The target is a bacterial DUF805 domain-containing protein.

Target sequence: MTFTESIQTCFKKYAEFNGRATRSEFWWWALFVFLLSMVGQMISHNLASLLSIITLLPSIAVTARRLHDIGRSGWWQLVGLIPFIGWAVMIYWCVQDSTGPNEYDR

Starting antibody Fv (each chain numbered sequentially, with H: marking heavy-chain and L: light-chain residues): VH: QVQLVQSGAEVKKPGASVKVSCKAFGYTSDFYFIHWVRQAPGQGLEWVGWINSDSGRANYAQKFQGRVTMTRDTSISTAYMELSRLRSDDTAVYYCARHPYEEPGFDIWGQGTMVTVSS VL: DIQMTQSPSSVSASVGDRVTIACRASESILDNVNWYQQRPGKAPQLLIYAASTLHSGVPSRFSGSGSGTDFTLTINSLQPEDFATYYCQQTYRSPVTFGGGTKLEIK

Computed backbone of the complex, before any changes:
């Protein structure tokens, strides 16, 4: 999946928590959000806040779908609220290859 | 649209190996899994394993561990199943089936490849 | 492993009849059941996925229901082309498993 395809998919699936997301879909979106945050903070506080609000829901949605892809409930992304250890666990999970058939195939 | 075409029937002796091919026609932008399912004459369906068409990662049913190898060649959109140390009870029709990413169910099946193991 | 128990193993029915086929999972699999039709000498074909959703091109006389452990496939008003063998399948957890099959025969 290319960068452009990932961004388009995440916006099309803006609030879609069902289904699965590949590693490439997730990590290209993560890069996109990171770059938007950097540019927004360079320009103004208000722009950075607006971009964060716009991208929050798709970020939660794609993270849920990424965890579904390895056979985990999307609720496990709450582990990412734990600094350092939670971030390491989330990175570990989100780099895993797609599993075969699982309950999240929809 | 999407069609799976398998290699022709094979007759083998016990102890030999067989390699069945499954070529996909019709392009999709998403990757998929190829499952292998066999059916002995007059019997039900038995799952052999799957291969991820993108990564090449495979998972096999415990019954076939050590005897089956699944590979793919992405350049020609072809998946392979190789079954070694054949026995007479391996005589069956072997199907490949597409499991699209994110979708339940096997939506497209190959025509089947009869593998006959006889002495 | 999740076992799928299918009943009956065969059923005889006439054109126009209503037929129900049952499938029971050995543990809860939510709605992760798929149904296949296999005509003699042909590859299986997907009828229903996610317990109740019809696959594209499948006639509306087919329906699926159930969740958890007990699932049914129902054929309303049988047609001559519906005489085949039917399989349930779970895709909730590896290994993928199929029911033993139900042969639907003409009475």
């Amino acid at each position: 999946m290319t960068f452009t395809e990932s961004i388009q998919t995440c916006f099309k699936k803006y609030a879609e928590f069902n289904g699965r997301a590949t590693r490439s879909e997730f990590w290209w979106w993560a890069l996109f959000v990171f770059l938007l945050s950097m540019v927004g903070q360079m320009i103004s506080h208000n722009l950075a806040s607006l971009l964060s609000i716009i991208t929050l829901l798709p970020s939660i949605a794609v993270t849920a779908r990424r965890l579904h892809d390895i056979g985990r409930s999307g609720w496990w992304q709450l582990v990412g609220l734990i600094p350092f250890i939670g971030w390491a666990v989330m990175i570990y999970w989100c780099v895993q290859d797609s599993t075969g058939p699982n309950e999240y195939d929809r | 649209q999407v069609q799976l075409v398998q290699s022709g029937a094979e007759v083998k002796k016990p102890g030999a190996s067989v390699k069945v091919s499954c070529k996909a026609f019709g392009y999709t932008s998403d990757f998929y899994f190829i499952h292998w399912v066999r059916q002995a004459p007059g019997q039900g369906l038995e799952w052999v394993g799957w291969i991820n068409s993108d990564s090449g990662r495979a998972n096999y049913a415990q019954k076939f561990q050590g005897r089956v190898t699944m590979t793919r060649d992405t350049s020609i959109s072809t998946a392979y199943m190789e079954l070694s140390r054949l026995r007479s009870d391996d005589t069956a029709v072997y199907y490949c089936a597409r499991h699209p990413y994110e979708e339940p169910g096997f939506d497209i099946w190959g025509q089947g490849t009869m593998v006959t193991v006889s002495s | 492993d999740i076992q799928m128990t299918q009943s009956p193993s065969s059923v005889s029915a006439s054109v126009g009849d209503r037929v129900t086929i049952a499938c029971r999972a050995s543990e809860s699999i939510l709605d992760n059941v798929n149904w296949y039709q296999q005509r003699p000498g042909k590859a299986p074909q997907l009828l229903i996925y996610a317990a109740s959703t019809l696959h594209s091109g499948v006639p509306s006389r087919f329906s699926g229901s159930g969740s958890g452990t007990d699932f049914t496939l129902t054929i309303n008003s049988l047609q001559p082309e519906d005489f085949a063998t039917y399989y349930c399948q779970q895709t909730y957890r590896s290994p993928v498993t199929f029911g033993g099959g139900t042969k639907l025969e003409i009475k």

Every structure and outcome below is a computed prediction, and none has been measured in the lab.

## Variant 1: H:E103Q

Problem: Is the H:E103Q variant a weaker or stronger partner for the target?

Solution: Weaker, the prediction says. The mutation removes a negative charge from CDR-H3. Neither version can be placed reliably on the target, so contacts cannot explain the drop. The starting design remains the template, the best design so far and the base for the next variant.

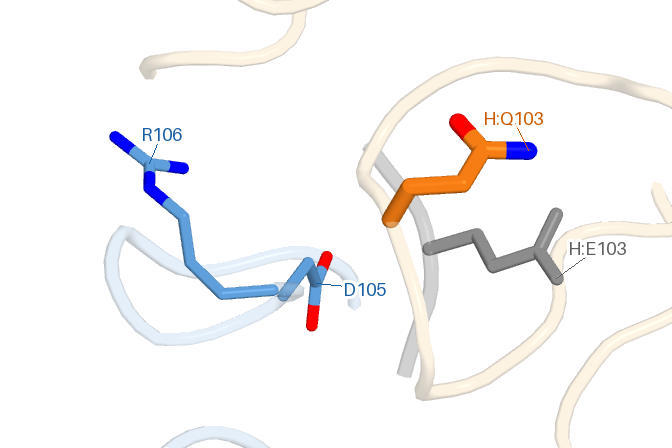
H:E103Q near target D105 and R106, with the old side chain in gray, the new one in orange and target residues in blue. Throughout, dashed lines are the polar contacts of just the one model drawn; the text counts only contacts that most of the models share.

## Variant 2: H:W50Y and H:H99D

Problem: Are H:W50Y and H:H99D worth making together?

Solution: Not for binding, where little change is expected. CDR-H2 gets a smaller aromatic ring and CDR-H3 an acid, but the antibody still has no dependable binding position. Neither mutation is kept.

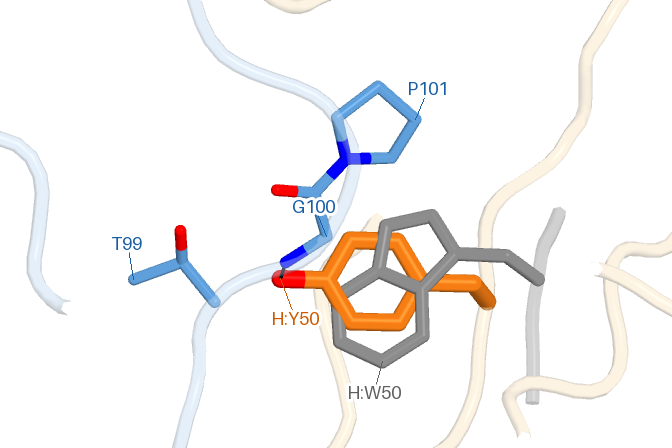
H:W50Y with target T99, G100 and P101.

## Variant 3: H:H99Y

Problem: Does binding survive H:H99Y intact?

Solution: Yes, and it is predicted to improve greatly. The antibody now takes up a credible position, with this CDR-H3 tyrosine resting against target P101 and D105 and hydrogen bonding to D105. Tyrosine probably suits the spot because it offers both a broad ring for the proline and a hydroxyl for a polar partner. This variant becomes the template.

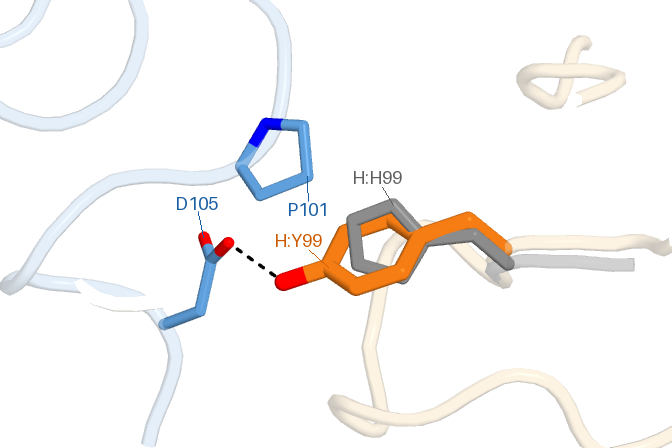
H:H99Y with target P101 and D105.

## Variant 4: H:N52W

Problem: Is the H:N52W version a better binder than the template?

Solution: No, it is predicted to be poorer. In CDR-H2, tryptophan hydrogen bonds to target D97, as asparagine does, and adds contact with S98. However, H:F31 and H:F33 lose their hold on S98, L:Y92 loses a backbone hydrogen bond to target E103, and H:D54 comes close to the similarly charged D97.

The large ring seems to shift the interface, at a cost that outweighs a new salt bridge from H:R57 to D97 and a hydrogen bond from H:Y101 to target D69. The template keeps H:N52.

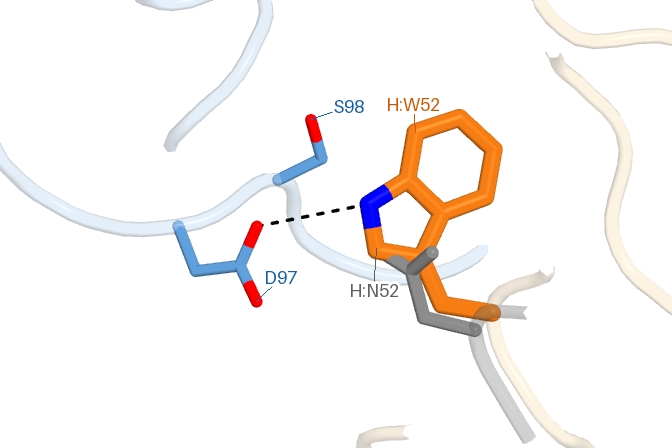
H:N52W with target D97 and S98.

## Variant 5: H:Y101D and L:Y92W

Problem: Do H:Y101D and L:Y92W improve affinity?

Solution: No, predicted affinity drops sharply. In the template, H:Y101 of CDR-H3 lies against target R20, A21 and T22, hydrogen bonding to the backbone of the latter two. L:Y92 of CDR-L3 leans on target E103 and bonds to it backbone to backbone. The variant has no reliable placement. Losing one ring or enlarging the other could be responsible, and both mutations are dropped.

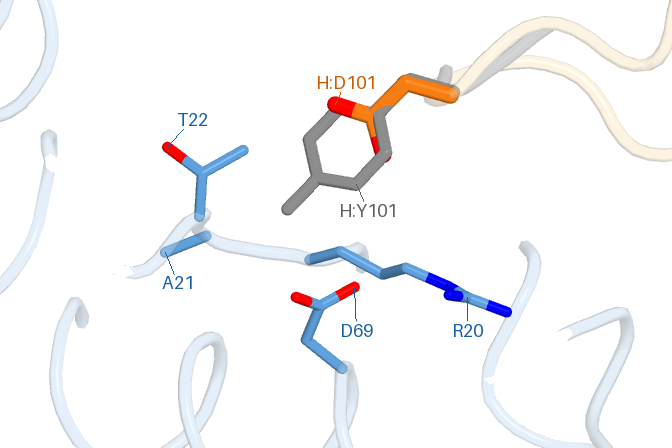
H:Y101D laid onto the earlier design's pose, with target R20, A21, T22 and D69.

## Variant 6: H:Y101F and L:Y92D

Problem: Do H:Y101F and L:Y92D make a weaker or stronger partner?

Solution: Weaker, according to the model. Phenylalanine stays against target R20 and forms a backbone hydrogen bond with R106, but gives up tyrosine's contacts with A21 and T22. L:D92 only grazes target P101, N102 and E103, losing the packing and backbone bond at E103. The missing hydroxyl may matter, as may placing an acid beside a glutamate. Both tyrosines stay.

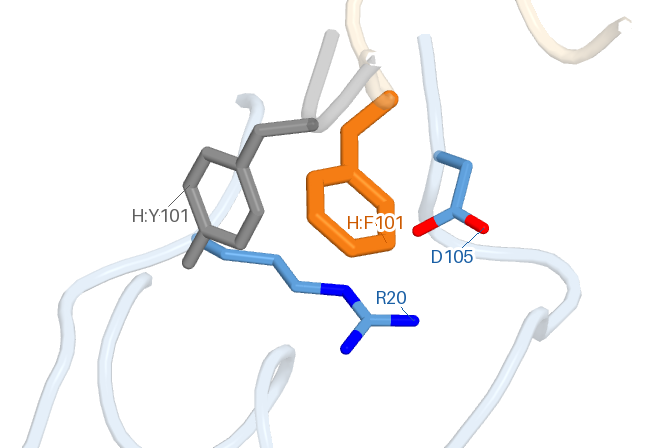
H:Y101F with target R20 and D105, the old binder laid onto the new pose.

## Variant 7: H:P104L and L:Y92W

Problem: What about H:P104L with L:Y92W? Worth it?

Solution: Probably not, as binding is predicted to fall steeply. The template sets H:P104 against target D105 and L:Y92 against target E103, whereas the variant cannot be positioned with confidence. Proline may help hold CDR-H3 in shape. L:Y92W also appears in variant 5, which makes it suspect, though neither variant isolates it. The template is unchanged.

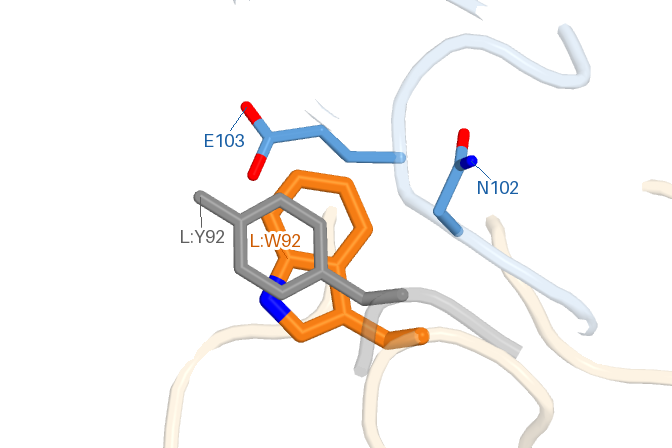
L:Y92W with target N102 and E103.

## Variant 8: H:R57Y

Problem: Does binding come through H:R57Y intact?

Solution: No, it is predicted to weaken. This CDR-H2 arginine only brushes target D97 and S98, yet with tyrosine the arrangement of the complex becomes uncertain. Such light contacts hardly explain the result, although a rigid ring may be harder to accommodate than a flexible chain. Arginine is retained.

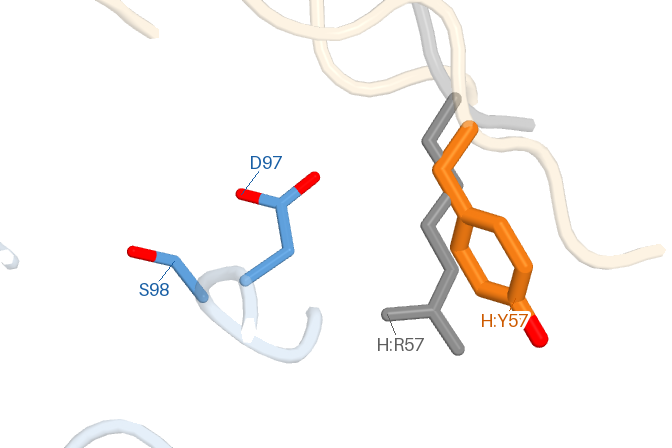
H:R57Y with target D97 and S98.

## Variant 9: H:Y99P

Problem: Does the H:Y99P version bind better than the template?

Solution: No, it is computed to be a far poorer binder. The ring that meets target P101 and D105 is gone, along with its hydroxyl, and no trustworthy pose remains. Proline may also distort the CDR-H3 backbone. This supports the importance of H:Y99, which stays.

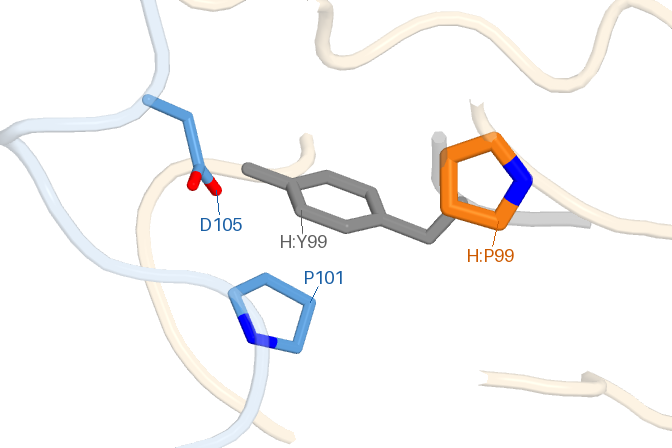
H:Y99P with target P101 and D105.

## Variant 10: H:S55D and L:Y92A

Problem: Does affinity rise with H:S55D and L:Y92A?

Solution: No, modelled affinity falls a long way. In the template, H:S55 of CDR-H2 hydrogen bonds to target D97, which an aspartate could repel. Alanine at L:92 removes the ring that covers target E103. Either could hurt, but the variant's placement is too doubtful to show how. Neither is carried forward.

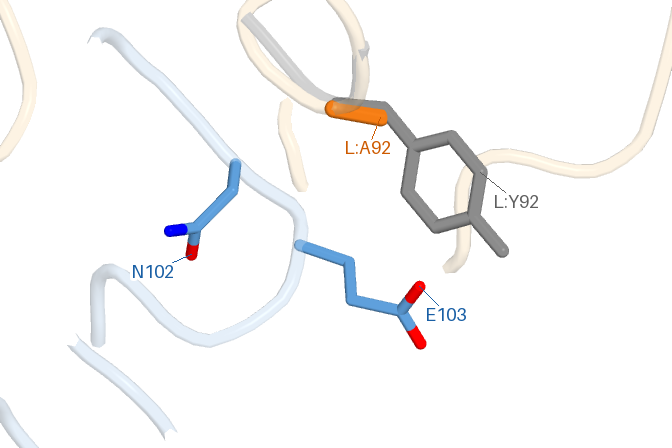
L:Y92A laid onto the earlier design's pose, with target N102 and E103.

## Variant 11: L:L30R and L:S94D

Problem: Is the antibody a weaker or stronger partner with L:L30R and L:S94D?

Solution: Stronger, the prediction suggests. In CDR-L1, a leucine with no consistent target contact gives way to an arginine that forms a salt bridge with target E103, though it also nears the positive R106. In CDR-L3, L:94 goes from skimming target P101 to sharing a backbone hydrogen bond with it. H:P104 also gains contact with R106.

The new polar contacts plausibly outweigh the repulsion, but the credit cannot be split. Both mutations join the template.

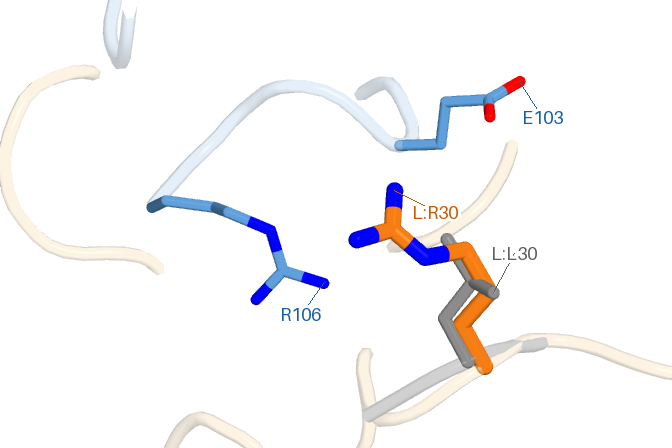
L:L30R with target E103 and R106.

## Variant 12: H:P100H and L:N32H

Problem: Is it worth combining H:P100H and L:N32H?

Solution: Probably, yes, since a gain in binding is predicted. In CDR-L1, L:H32 keeps asparagine's packing against target E103 and adds a hydrogen bond to its backbone. H:100 makes no lasting target contact before or after, but its neighbor H:Y101 gains packing against target G19 and D105 and a backbone bond with R106. L:R30 no longer sits close to that arginine's charge.

Removing the proline may let CDR-H3 settle differently, though its effect is not isolated. The template takes both histidines.

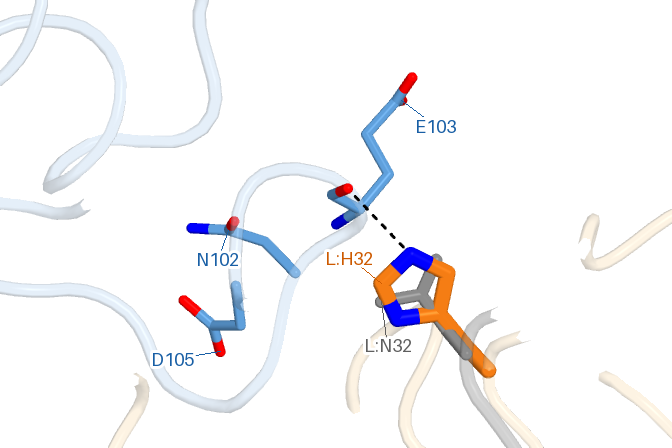
L:N32H with target N102, E103 and D105.

## Variant 13: H:F31E and L:D94Y

Problem: Does binding hold up under H:F31E and L:D94Y?

Solution: No, it is predicted to weaken severely. In CDR-H1, glutamate still touches target T22, as phenylalanine does. The visible losses are in the light chain: L:94 loses its backbone bond to target P101, L:V96 comes away from the same proline, and L:D31 loses its salt bridge with target R106. That hints at a poor fit for the bulky L:Y94. Both mutations are discarded.

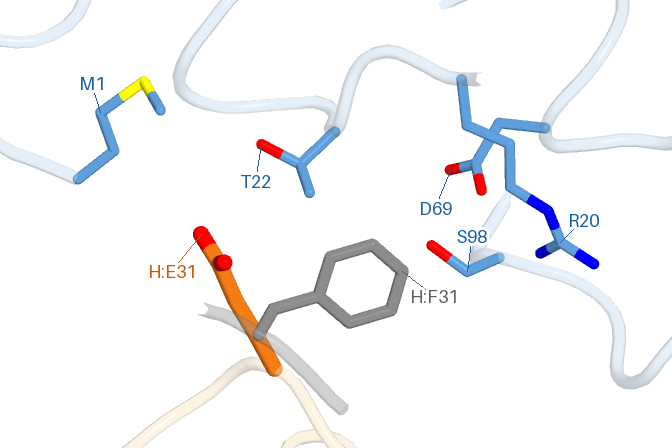
H:F31E with target M1, R20, T22, D69 and S98.

## Variant 14: H:F31Y and H:Y99R

Problem: Do H:F31Y and H:Y99R give a better binder than the template?

Solution: No, a much poorer one is predicted. H:R99 forms a salt bridge with target D105, but sacrifices tyrosine's packing against P101 and D105 and approaches the positive target R20. H:Y31 loses touch with target T22. H:Y101 also loses its contacts with target G19, D105 and R106, while H:E102 gains a salt bridge to target K13.

The new charge pairs apparently cannot make up for the lost fit. The template stands.

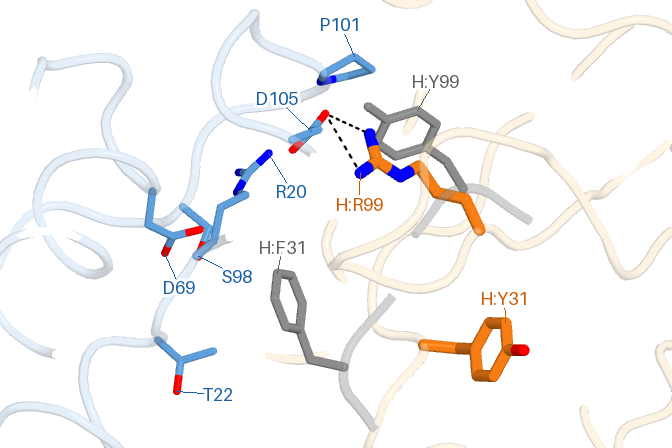
H:Y99R and H:F31Y with target R20, T22, D69, S98, P101 and D105.

## Variant 15: H:R57N

Problem: Does H:R57N improve affinity for the target?

Solution: No, computed affinity is about steady. In the current template, arginine lies against target D97 and hydrogen bonds to the S98 backbone. Asparagine bonds to D97 instead, while L:R30 moves back near target R106. It looks like an even trade, and the mutation is not adopted.

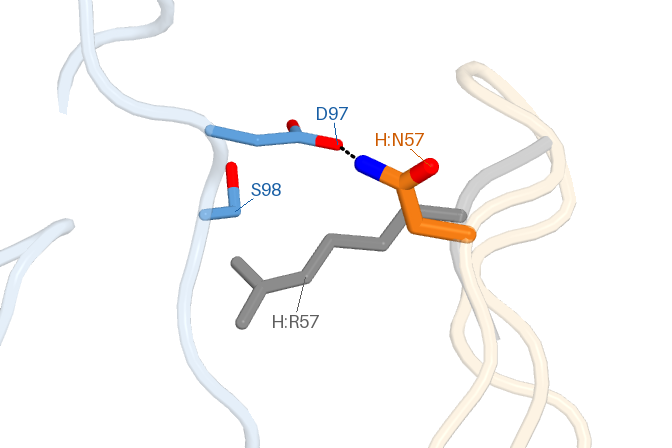
H:R57N with target D97 and S98.

## Variant 16: H:F31E and H:R57G

Problem: Would H:F31E with H:R57G be worthwhile?

Solution: Not for binding, which is expected to stay much the same. H:E31 maintains contact with target T22, while glycine gives up the bond to target S98 and scarcely reaches D97. Unless their effects cancel, both mutations are tolerated, which points to L:D94Y as the likelier cause of the drop in variant 13. Neither is kept.

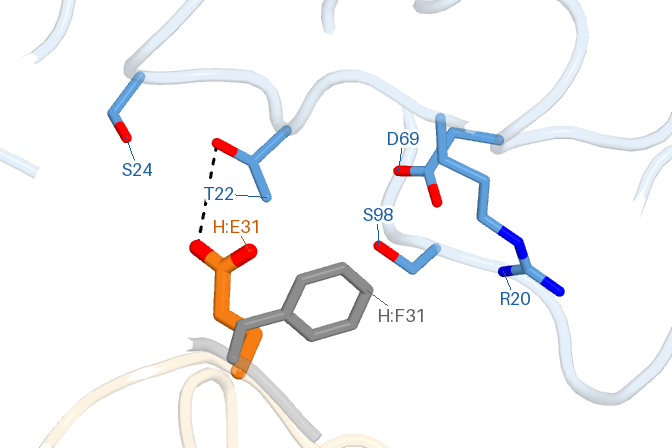
H:F31E with target R20, T22, S24, D69 and S98.

## What this target wants

The best design overall is variant 12, carrying H:H99Y, H:P100H, L:L30R, L:N32H and L:S94D. It is predicted to bind far better than the start, with moderate confidence in its modelled interface.

Final sequence: VH: QVQLVQSGAEVKKPGASVKVSCKAFGYTSDFYFIHWVRQAPGQGLEWVGWINSDSGRANYAQKFQGRVTMTRDTSISTAYMELSRLRSDDTAVYYCARYHYEEPGFDIWGQGTMVTVSS VL: DIQMTQSPSSVSASVGDRVTIACRASESIRDHVNWYQQRPGKAPQLLIYAASTLHSGVPSRFSGSGSGTDFTLTINSLQPEDFATYYCQQTYRDPVTFGGGTKLEIK

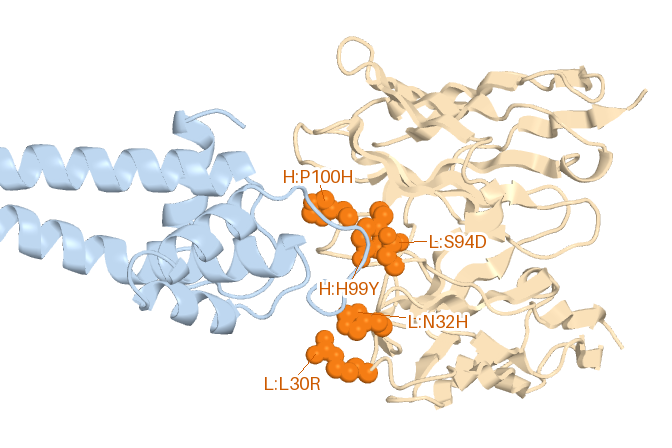
The whole final complex, with the target in pale blue, the binder in pale orange and side chains that differ from the start as orange spheres.

The predictions favor a binder that follows the target loop from D97 to R106 with aromatic packing and hydrogen bonds, many of them to backbone. The clearest preference is tyrosine at H:99, against target P101 and D105. Around it, H:F33, H:H35, H:W50 and L:V96 cover target S98 to P101, though none is varied alone. H:Y101 extends the interface to target G19 and R20, H:P104 meets D105 and R106, and the small, polar H:S55 bonds to D97.

In the light chain, the favored arrangement surrounds target E103 with L:Y92, L:H32 and L:R30. In the final model, that arginine bonds to the E103 backbone instead of forming the earlier salt bridge. The acidic L:D31 pairs with target R106, and the compact L:D94 shares a backbone bond with P101. The gains here come from paired mutations, so individual contributions remain uncertain.

H:57 appears to accept asparagine or glycine, and H:31 glutamate. The predictions argue against tryptophan at H:52, tyrosine at H:57 and probably at L:94, and any trade of the H:99 ring for proline or a charge. H:Y101 and L:Y92 also look best left alone, since every combination that replaces either is predicted to bind worse.